The target is the uncharacterized protein MJ0905 from Methanocaldococcus jannaschii.

Target sequence: MSLAFIDPMIIRSLNKSKLRKKILYLLYKMYPHGIYLSEISRRVRSDPSNVLGCLKGMNGRYNGHFSLIELGLVECVERGGVKIYKLTDYGKKIVEVLKDQDSDFIESLRW

Starting minibinder sequence: MSDDEILDKIIALLKELAKNPNDPKAQKKILKEVKKLAKKVKDPEEFLKKFGKERKKVEDDDYSNKSEDALEIIESRIVHVAYVLEDYFANN

Computed backbone of the complex, before any changes:
């Protein structure tokens, strides 16, 4: 898959939000495992309310760019009443195309 | 200040975190205060046992007026405070 075949909405949403990119690449590093909102928040150093907005969208709003779940890149899995967020198979394919052009950004992320 | 008084202050900060789930500034300020209080704890092992019990009471409080997303945010902030305490005591 080349960059030319990626949905432009995905590119726009990621380019407008460093936080969305940080979350996306963190979940790529953890693939195939999912992680909790608290762990995502801690690692990307952002309040859980901002992180959840990037993951799911807030209050059903459509006046911004799409969330990671709305784009199909991330899924929420519930186990025993606890929510875990993980990269989808589609999300993994998208990240593998994008990561080469984002190498400087990814290298700047110290987990 | 006694360890029990420190515990009471940290629990009050947890309750403050629960009030405004959509305020992104709440966690950073409170985590700084939690670190300051952690430095004063004399018996970390017993403190963490008592904190675990009091934390559960905060988690089990009545949040029936909060959305599912608000509850996830509140829980995440509480877990983060617990992490900060455990991390501080493990490294000091």
């Amino acid at each position: 898959m080349s960059l030319a075949f990626i949905d432009p909405m995905i590119i726009r949403s990621l380019n407008k939000s460093k936080l969305r990119k940080k979350i996306l690449y963190l979940l790529y590093k953890m693939y195939p495992h999912g992680i909790y909102l608290s762990e995502i928040s801690r690692r990307v150093r952002s309040d859980p309310s901002n992180v959840l907005g990037c993951l799911k969208g807030m209050n059903g709003r459509y006046n911004g760019h799409f969330s990671l779940i709305e784009l199909g890149l991330v899924e929420c899995v519930e186990r025993g009443g606890v929510k875990i967020y993980k990269l989808t198979d589609y999300g993994k394919k998208i990240v593998e195309v994008l990561k080469d052009q984002d190498s400087d950004f990814i290298e700047s992320l110290r987990w | 200040m006694s360890d029990d008084e420190i515990l009471d202050k940290i629990i009050a900060l947890l309750k403050e975190l629960a009030k405004n789930p959509n305020d992104p500034k709440a966690q950073k300020k409170i985590l700084k205060e939690v670190k300051k209080l952690a430095k004063k704890v004399k018996d970390p092992e017993e403190f963490l046992k008592k904190f675990g019990k009091e934390r559960k009471k905060v988690e089990d409080d009545d949040y029936s007026n909060k959305s599912e997303d608000a509850l996830e945010i509140i829980e995440s902030r509480i877990v983060h405070v617990a992490y900060v305490l455990e991390d501080y005591f493990a490294n000091n």

Every structure and binding effect described here is computed, not measured.

Would editing the binder's Gln27 to Lys make binding worse or better? Far worse, by prediction. This helix 2 glutamine only grazes the target's Ser41, Asp47 and Pro48, yet with lysine no reliable pose emerges. Such light contacts do not explain so large a decline. The starting design remains the current lead.

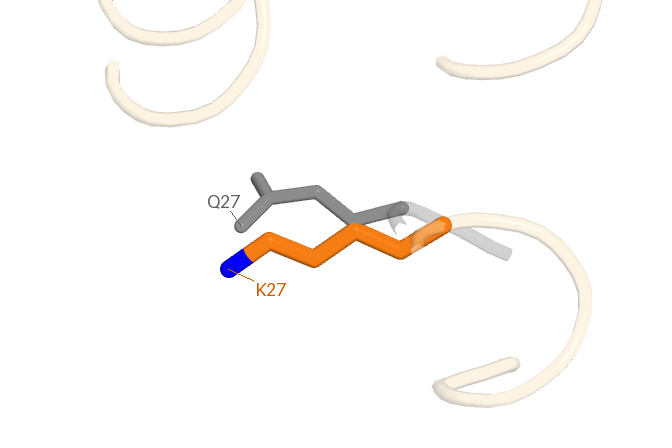
Gln27 to Lys is shown with the old binder overlaid on the new pose, old side chain gray and new orange, with no target residue (otherwise blue) close enough to draw. These views use one predicted model apiece and draw its polar contacts as dashes; the text goes by what most predictions agree on, which may be fewer bonds.

If we change the binder's Asp69 to Gln, should we expect improvement? No, a decline is probable. Both side chains rest against the target's Leu52 from helix 4, but glutamine trades a salt bridge with target Lys56 for a hydrogen bond to the backbone of target Gly57. The charge pair may be worth more.

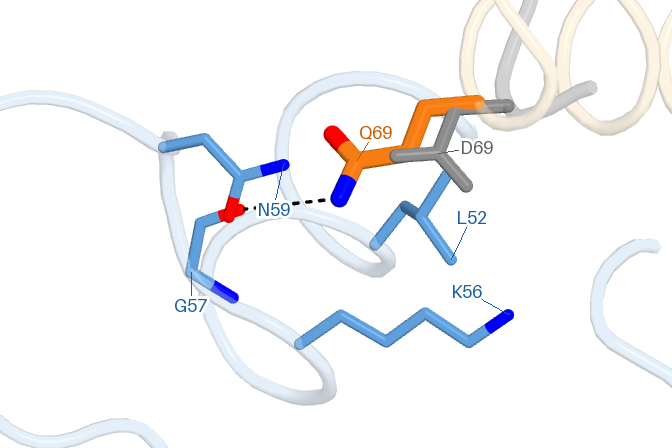
Asp69 to Gln appears with the target's Leu52, Lys56, Gly57 and Asn59.

Is a binder with Pro21 to Gln and Asp23 to Tyr better, worse or tied? The prediction is a tie. Both are loop positions: 21 skims the target's Ser49 either way, while 23 gives up faint contact with target Asp47 and Ser49. Neither seems to contribute much, and neither edit is kept.

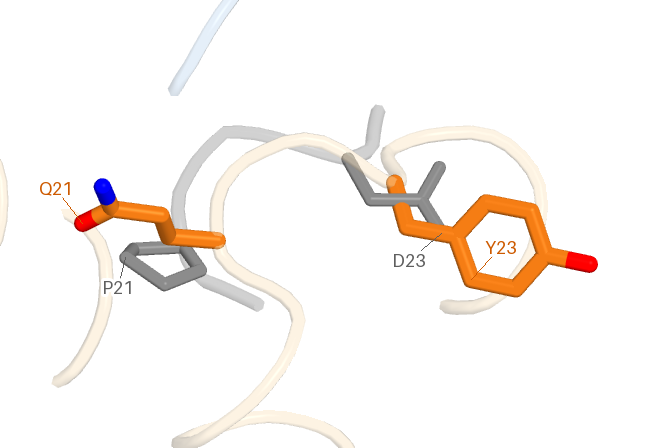
Pro21 to Gln and Asp23 to Tyr are shown with no target residue in drawing range.

Is editing the binder's Tyr83 to Arg deleterious? Yes, predicted binding suffers. The helix 4 tyrosine lies against the target's Arg42 and hydrogen-bonds to it. Arginine keeps the packing but loses that bond and brings two positive charges together, so repulsion is a likely cause.

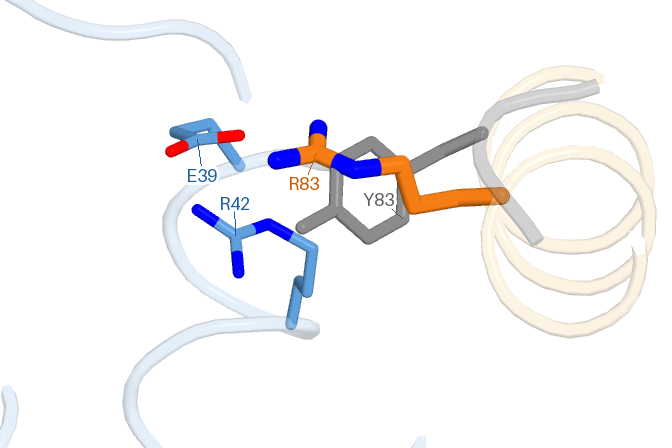
Tyr83 to Arg appears with the target's Glu39 and Arg42.

Does changing the binder's Lys42 to Asp help or harm? Neither, really, in the model. This loop position makes no lasting target contact with either side chain, which may be why reversing its charge is tolerated. The current lead is unchanged.

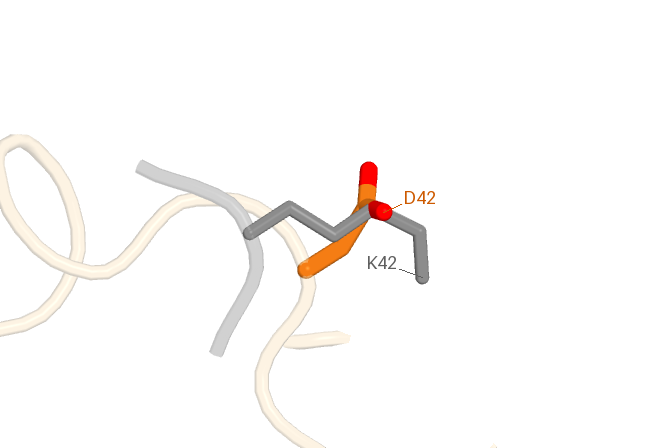
Lys42 to Asp is shown with no target residue near enough to include.

Would Gln27 to Ile together with Glu68 to Tyr make the binder worse or better? Worse, as modelled. Isoleucine only brushes the target's Ser38, and tyrosine on helix 4 forfeits the glutamate's salt bridge and packing with target Lys83. The pose shifts, and binder Asp69 loses its bridge to target Lys56. Either edit could contribute.

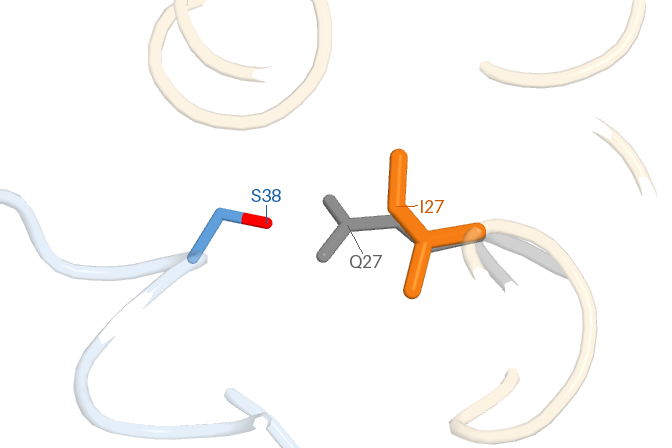
Gln27 to Ile appears with target Ser38, the old binder overlaid on the new pose.

If we introduce Asn22 to Lys and Ile73 to Leu, should the binder improve? No, expect a steep decline. In the current lead, loop residue Asn22 grazes the target's Ser49 and Met58, while Ile73 on helix 4 nestles against target Pro48, Ser49 and Leu52. The variant finds no convincing pose. Leucine's different branching might fit poorly, but the lysine could equally be responsible.

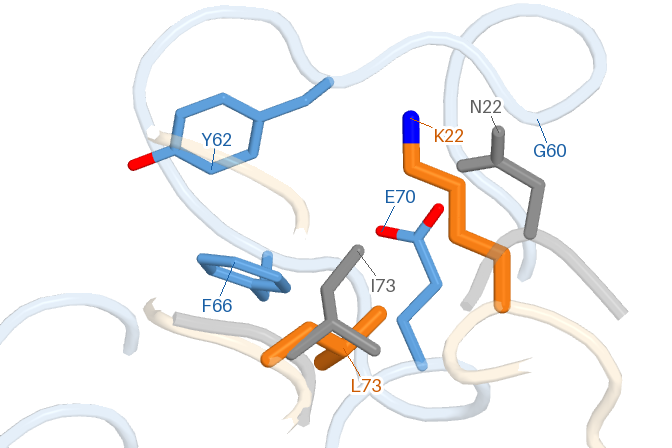
Ile73 to Leu and Asn22 to Lys appear with target Gly60, Tyr62, Phe66 and Glu70, the old binder overlaid on the new pose.

Does a binder with Pro24 to Lys and Ser76 to Ala rate as better, worse or tied? It is a computed tie. The loop lysine keeps contact with target Asp47 and adds a hydrogen bond to target Asn50. Alanine on helix 4 still fits against the target's Leu37, Ser38 and Pro48 but loses serine's hydrogen bond to that Ser38's backbone. Gains and losses may cancel, and the pair is set aside.

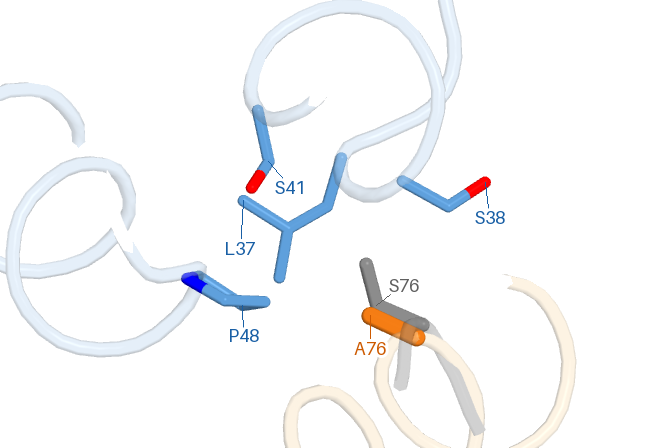
Ser76 to Ala appears with the target's Leu37, Ser38, Ser41 and Pro48.

Is combining Asn22 to Ile with Arg77 to Gln deleterious to the binder? Yes, severely so in the prediction, which gives no dependable pose. Binder Asn22 has only slight contacts, but Arg77 on helix 4 forms a salt bridge with target Asp47 and leans on target Pro48. Losing that charge is a plausible cause, though the edits are not separated.

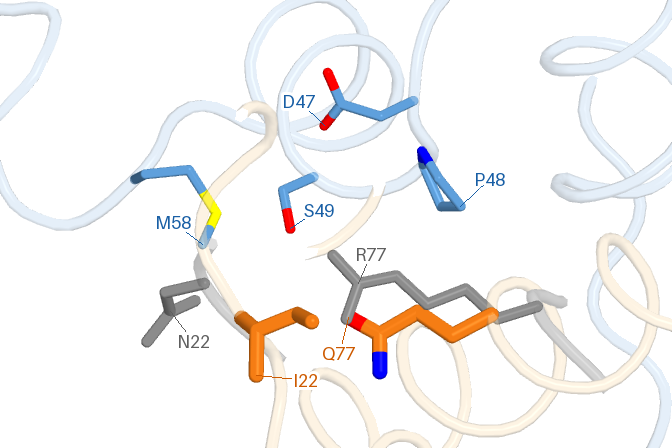
Arg77 to Gln and Asn22 to Ile appear with target Asp47, Pro48, Ser49 and Met58.

Does Gln27 to Ile alone help or harm the binder? It harms predicted binding and leaves the pose uncertain. Since lysine also fares badly here, glutamine's neutral, polar side chain may suit the surface around target Asp47 better than its light contacts suggest.

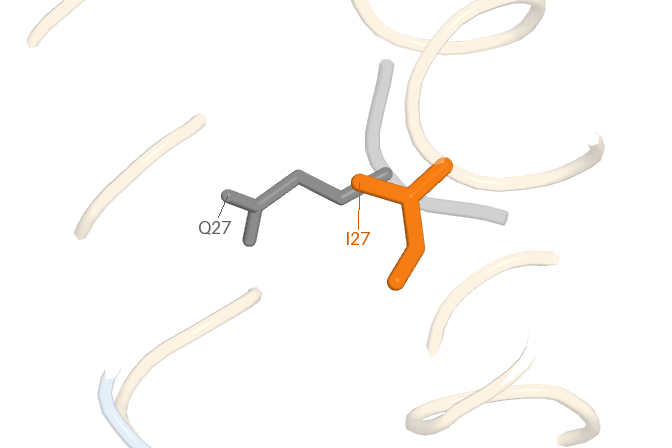
Gln27 to Ile is shown with the old binder overlaid on the new pose and no target residue in range.

Would Ser76 to Ala plus Val79 to Asp make the binder worse or better? Better, by prediction. Alanine retains the packing against target Leu37, Ser38 and Pro48. One turn along helix 4, aspartate keeps valine's contact with target Ser38 and adds a hydrogen bond to it. That bond may explain the gain, although neither edit is tested alone. Both enter the current lead.

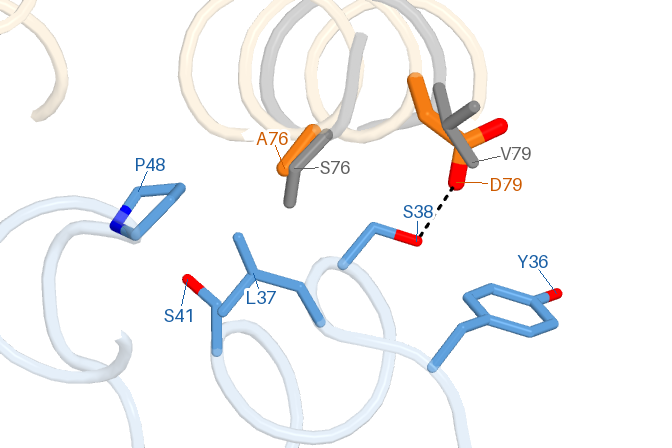
Ser76 to Ala and Val79 to Asp appear with target Tyr36, Leu37, Ser38, Ser41 and Pro48.

If we change the binder's Asn22 to His, should we expect improvement? Yes, improvement is expected. The asparagine skims target Ser49, whereas histidine lightly reaches target Met58 too, and binder Pro24 gains contact with target Asn50. The ring may seat this loop more snugly, though the contact changes are small. His22 is carried forward.

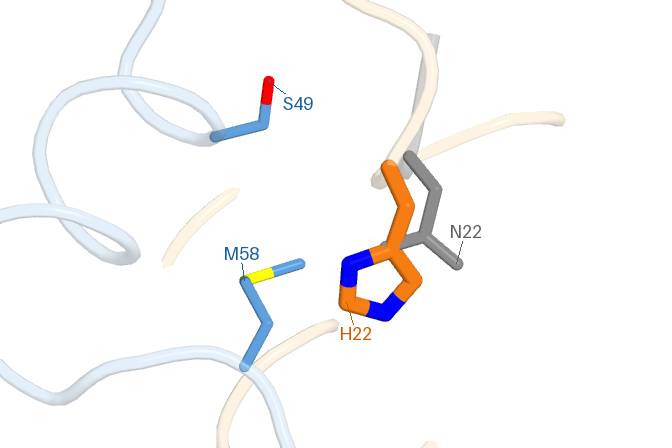
Asn22 to His appears with the target's Ser49 and Met58.

Is a binder with Tyr83 to Glu better, worse or tied? It is predicted to be worse. Glutamate might seem a natural partner for the target's Arg42, against which tyrosine rests. Instead the binder adopts another pose, with glutamate touching target Tyr36 and hydrogen-bonding to the target's Ser38 and Leu37 backbone. With both charges faring poorly, this position may prefer an uncharged ring.

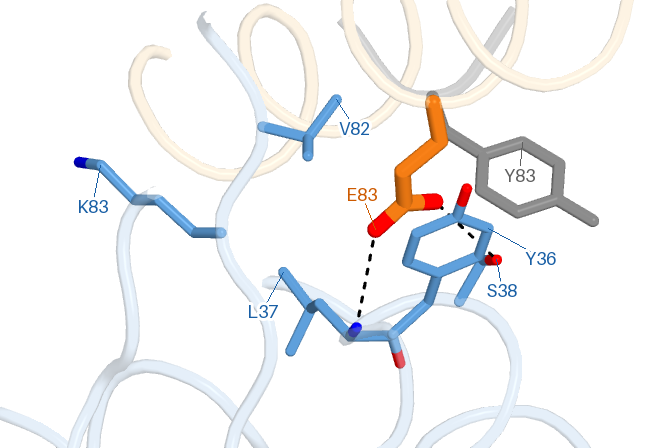
Tyr83 to Glu appears with target Tyr36, Leu37 and Ser38, the old binder overlaid on the new pose.

Is pairing Leu71 to Arg with His80 to Asn deleterious to the binder? No, it is modelled as advantageous. Both lie on helix 4, where position 71 has no consistent target contact before or after. Asparagine preserves histidine's packing against target Arg42 and adds hydrogen bonds to the target's Ser41 and Arg42, although binder Asp79 loses its polar links to target Ser38 and Arg42. The new bonds may drive the gain, but the credit belongs to the pair, and both join the current lead.

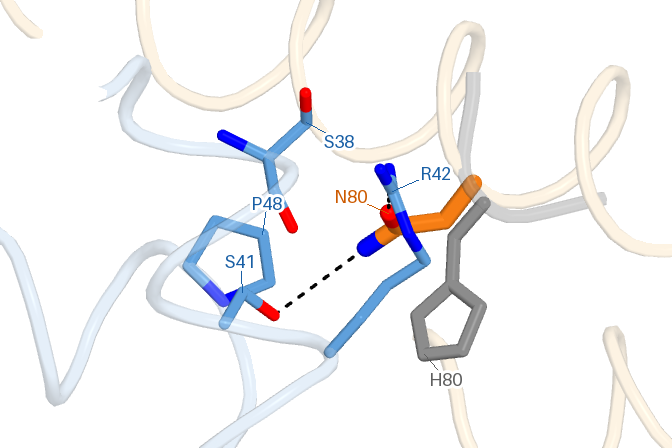
His80 to Asn appears with the target's Ser38, Ser41, Arg42 and Pro48.

Do His22 to Lys and Glu72 to Lys help or harm the binder? They greatly harm predicted binding, and no trustworthy pose remains. In the current lead, His22 rests on target Met58. Glu72 on helix 4 forms salt bridges with the target's Lys56 and Lys83 and hydrogen-bonds to its Tyr85. A lysine there would probably be repelled, though the loop edit may also hurt.

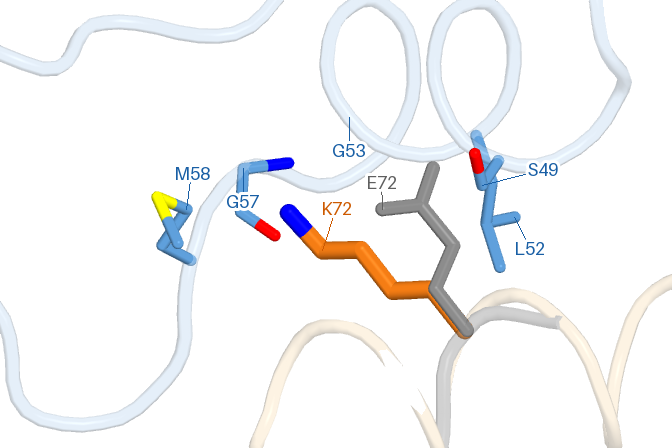
Glu72 to Lys appears with target Ser49, Leu52 and Met58, the old binder overlaid on the new pose.

Would Ala26 to Tyr with Arg77 to Trp make the binder worse or better? Far worse, in a prediction that cannot place it reliably. Ala26 on helix 2 just brushes target Asp47, the salt-bridge partner of binder Arg77. Tryptophan cannot supply that charge, and either bulky ring might crowd the site.

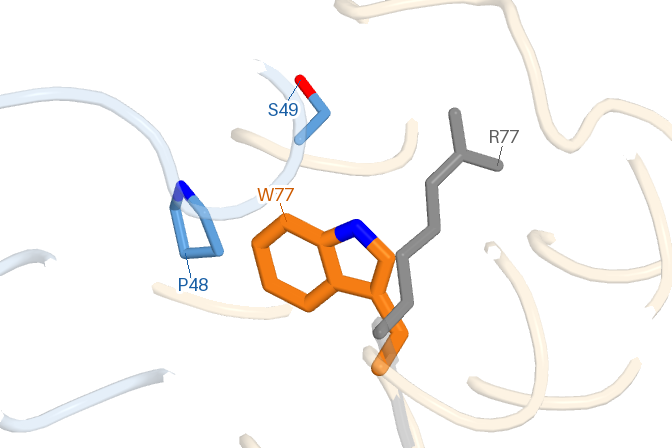
Arg77 to Trp appears with target Pro48 and Ser49, the old binder overlaid on the new pose.

If we introduce Gln27 to His and Glu72 to Met, should the binder improve? No, expect a large decline. In the current lead, Gln27 has a backbone hydrogen bond with target Asp47 and lies against target Pro48. The variant docks differently, with histidine making no stable contact. Methionine meets target Leu52 and Gly53 but lacks glutamate's salt bridges and hydrogen bond. Both losses may matter.

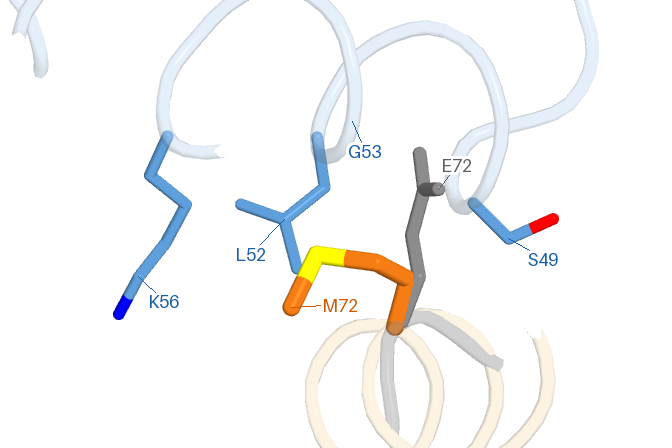
Glu72 to Met appears with target Ser49, Leu52, Gly53 and Lys56, the old binder overlaid on the new pose.

Does a binder with Pro24 to Tyr and Arg77 to Leu come out better, worse or tied? Far worse, as computed. Tyrosine turns proline's glancing contacts into packing against the target's Ser49 and Asn50, with a hydrogen bond to the former's backbone. Leucine, however, loses the salt bridge to target Asp47 and scarcely reaches target Pro48. Every variant replacing Arg77 falls sharply, suggesting that the bridge matters, although each carries a second edit.

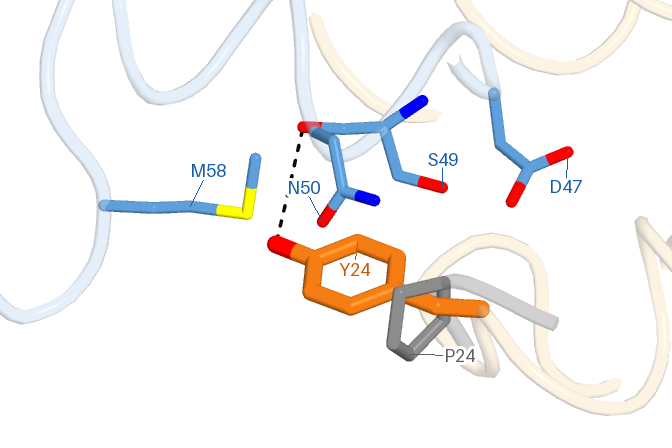
Pro24 to Tyr appears with the target's Asp47, Ser49, Asn50 and Met58.

The best design overall carries Asn22 to His, Leu71 to Arg, Ser76 to Ala, Val79 to Asp and His80 to Asn. It is predicted to bind far better than the start, with a confidently modelled interface.

Final sequence: MSDDEILDKIIALLKELAKNPHDPKAQKKILKEVKKLAKKVKDPEEFLKKFGKERKKVEDDDYSNKSEDAREIIEARIDNVAYVLEDYFANN

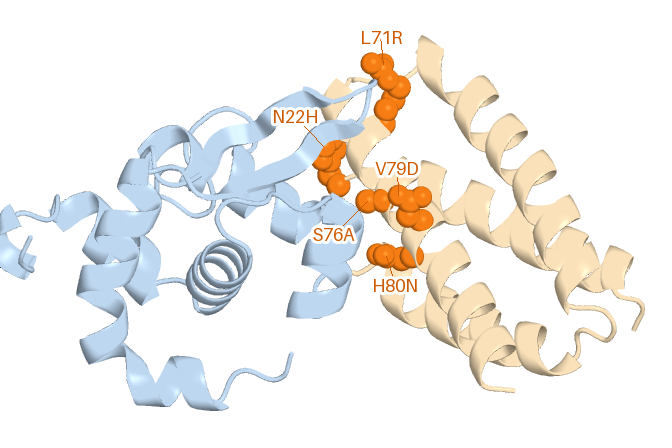
The final complex shows the target in pale blue and the binder in pale orange, with side chains that differ from the start as orange spheres.

The predictions favor an interface carried by the binder's helix 4. Acidic side chains at 68, 69 and 72 meet the target's Lys56 and Lys83, while arginine at 77 pairs with target Asp47. Isoleucine at 73 and a small residue at 76 cover the target's nonpolar Leu37, Pro48 and Leu52. Polar aspartate at 79 and asparagine at 80, followed by tyrosine at 83, suit the target's Ser38, Ser41 and Arg42. Outside that helix, the binder does best with histidine at 22 and glutamine at 27.

Several of these preferences rest on paired edits and remain tentative. On balance, the predictions argue against removing the binder's charges at 68, 69, 72 and 77, putting either charge at 83, or replacing Gln27 merely because its contacts look light.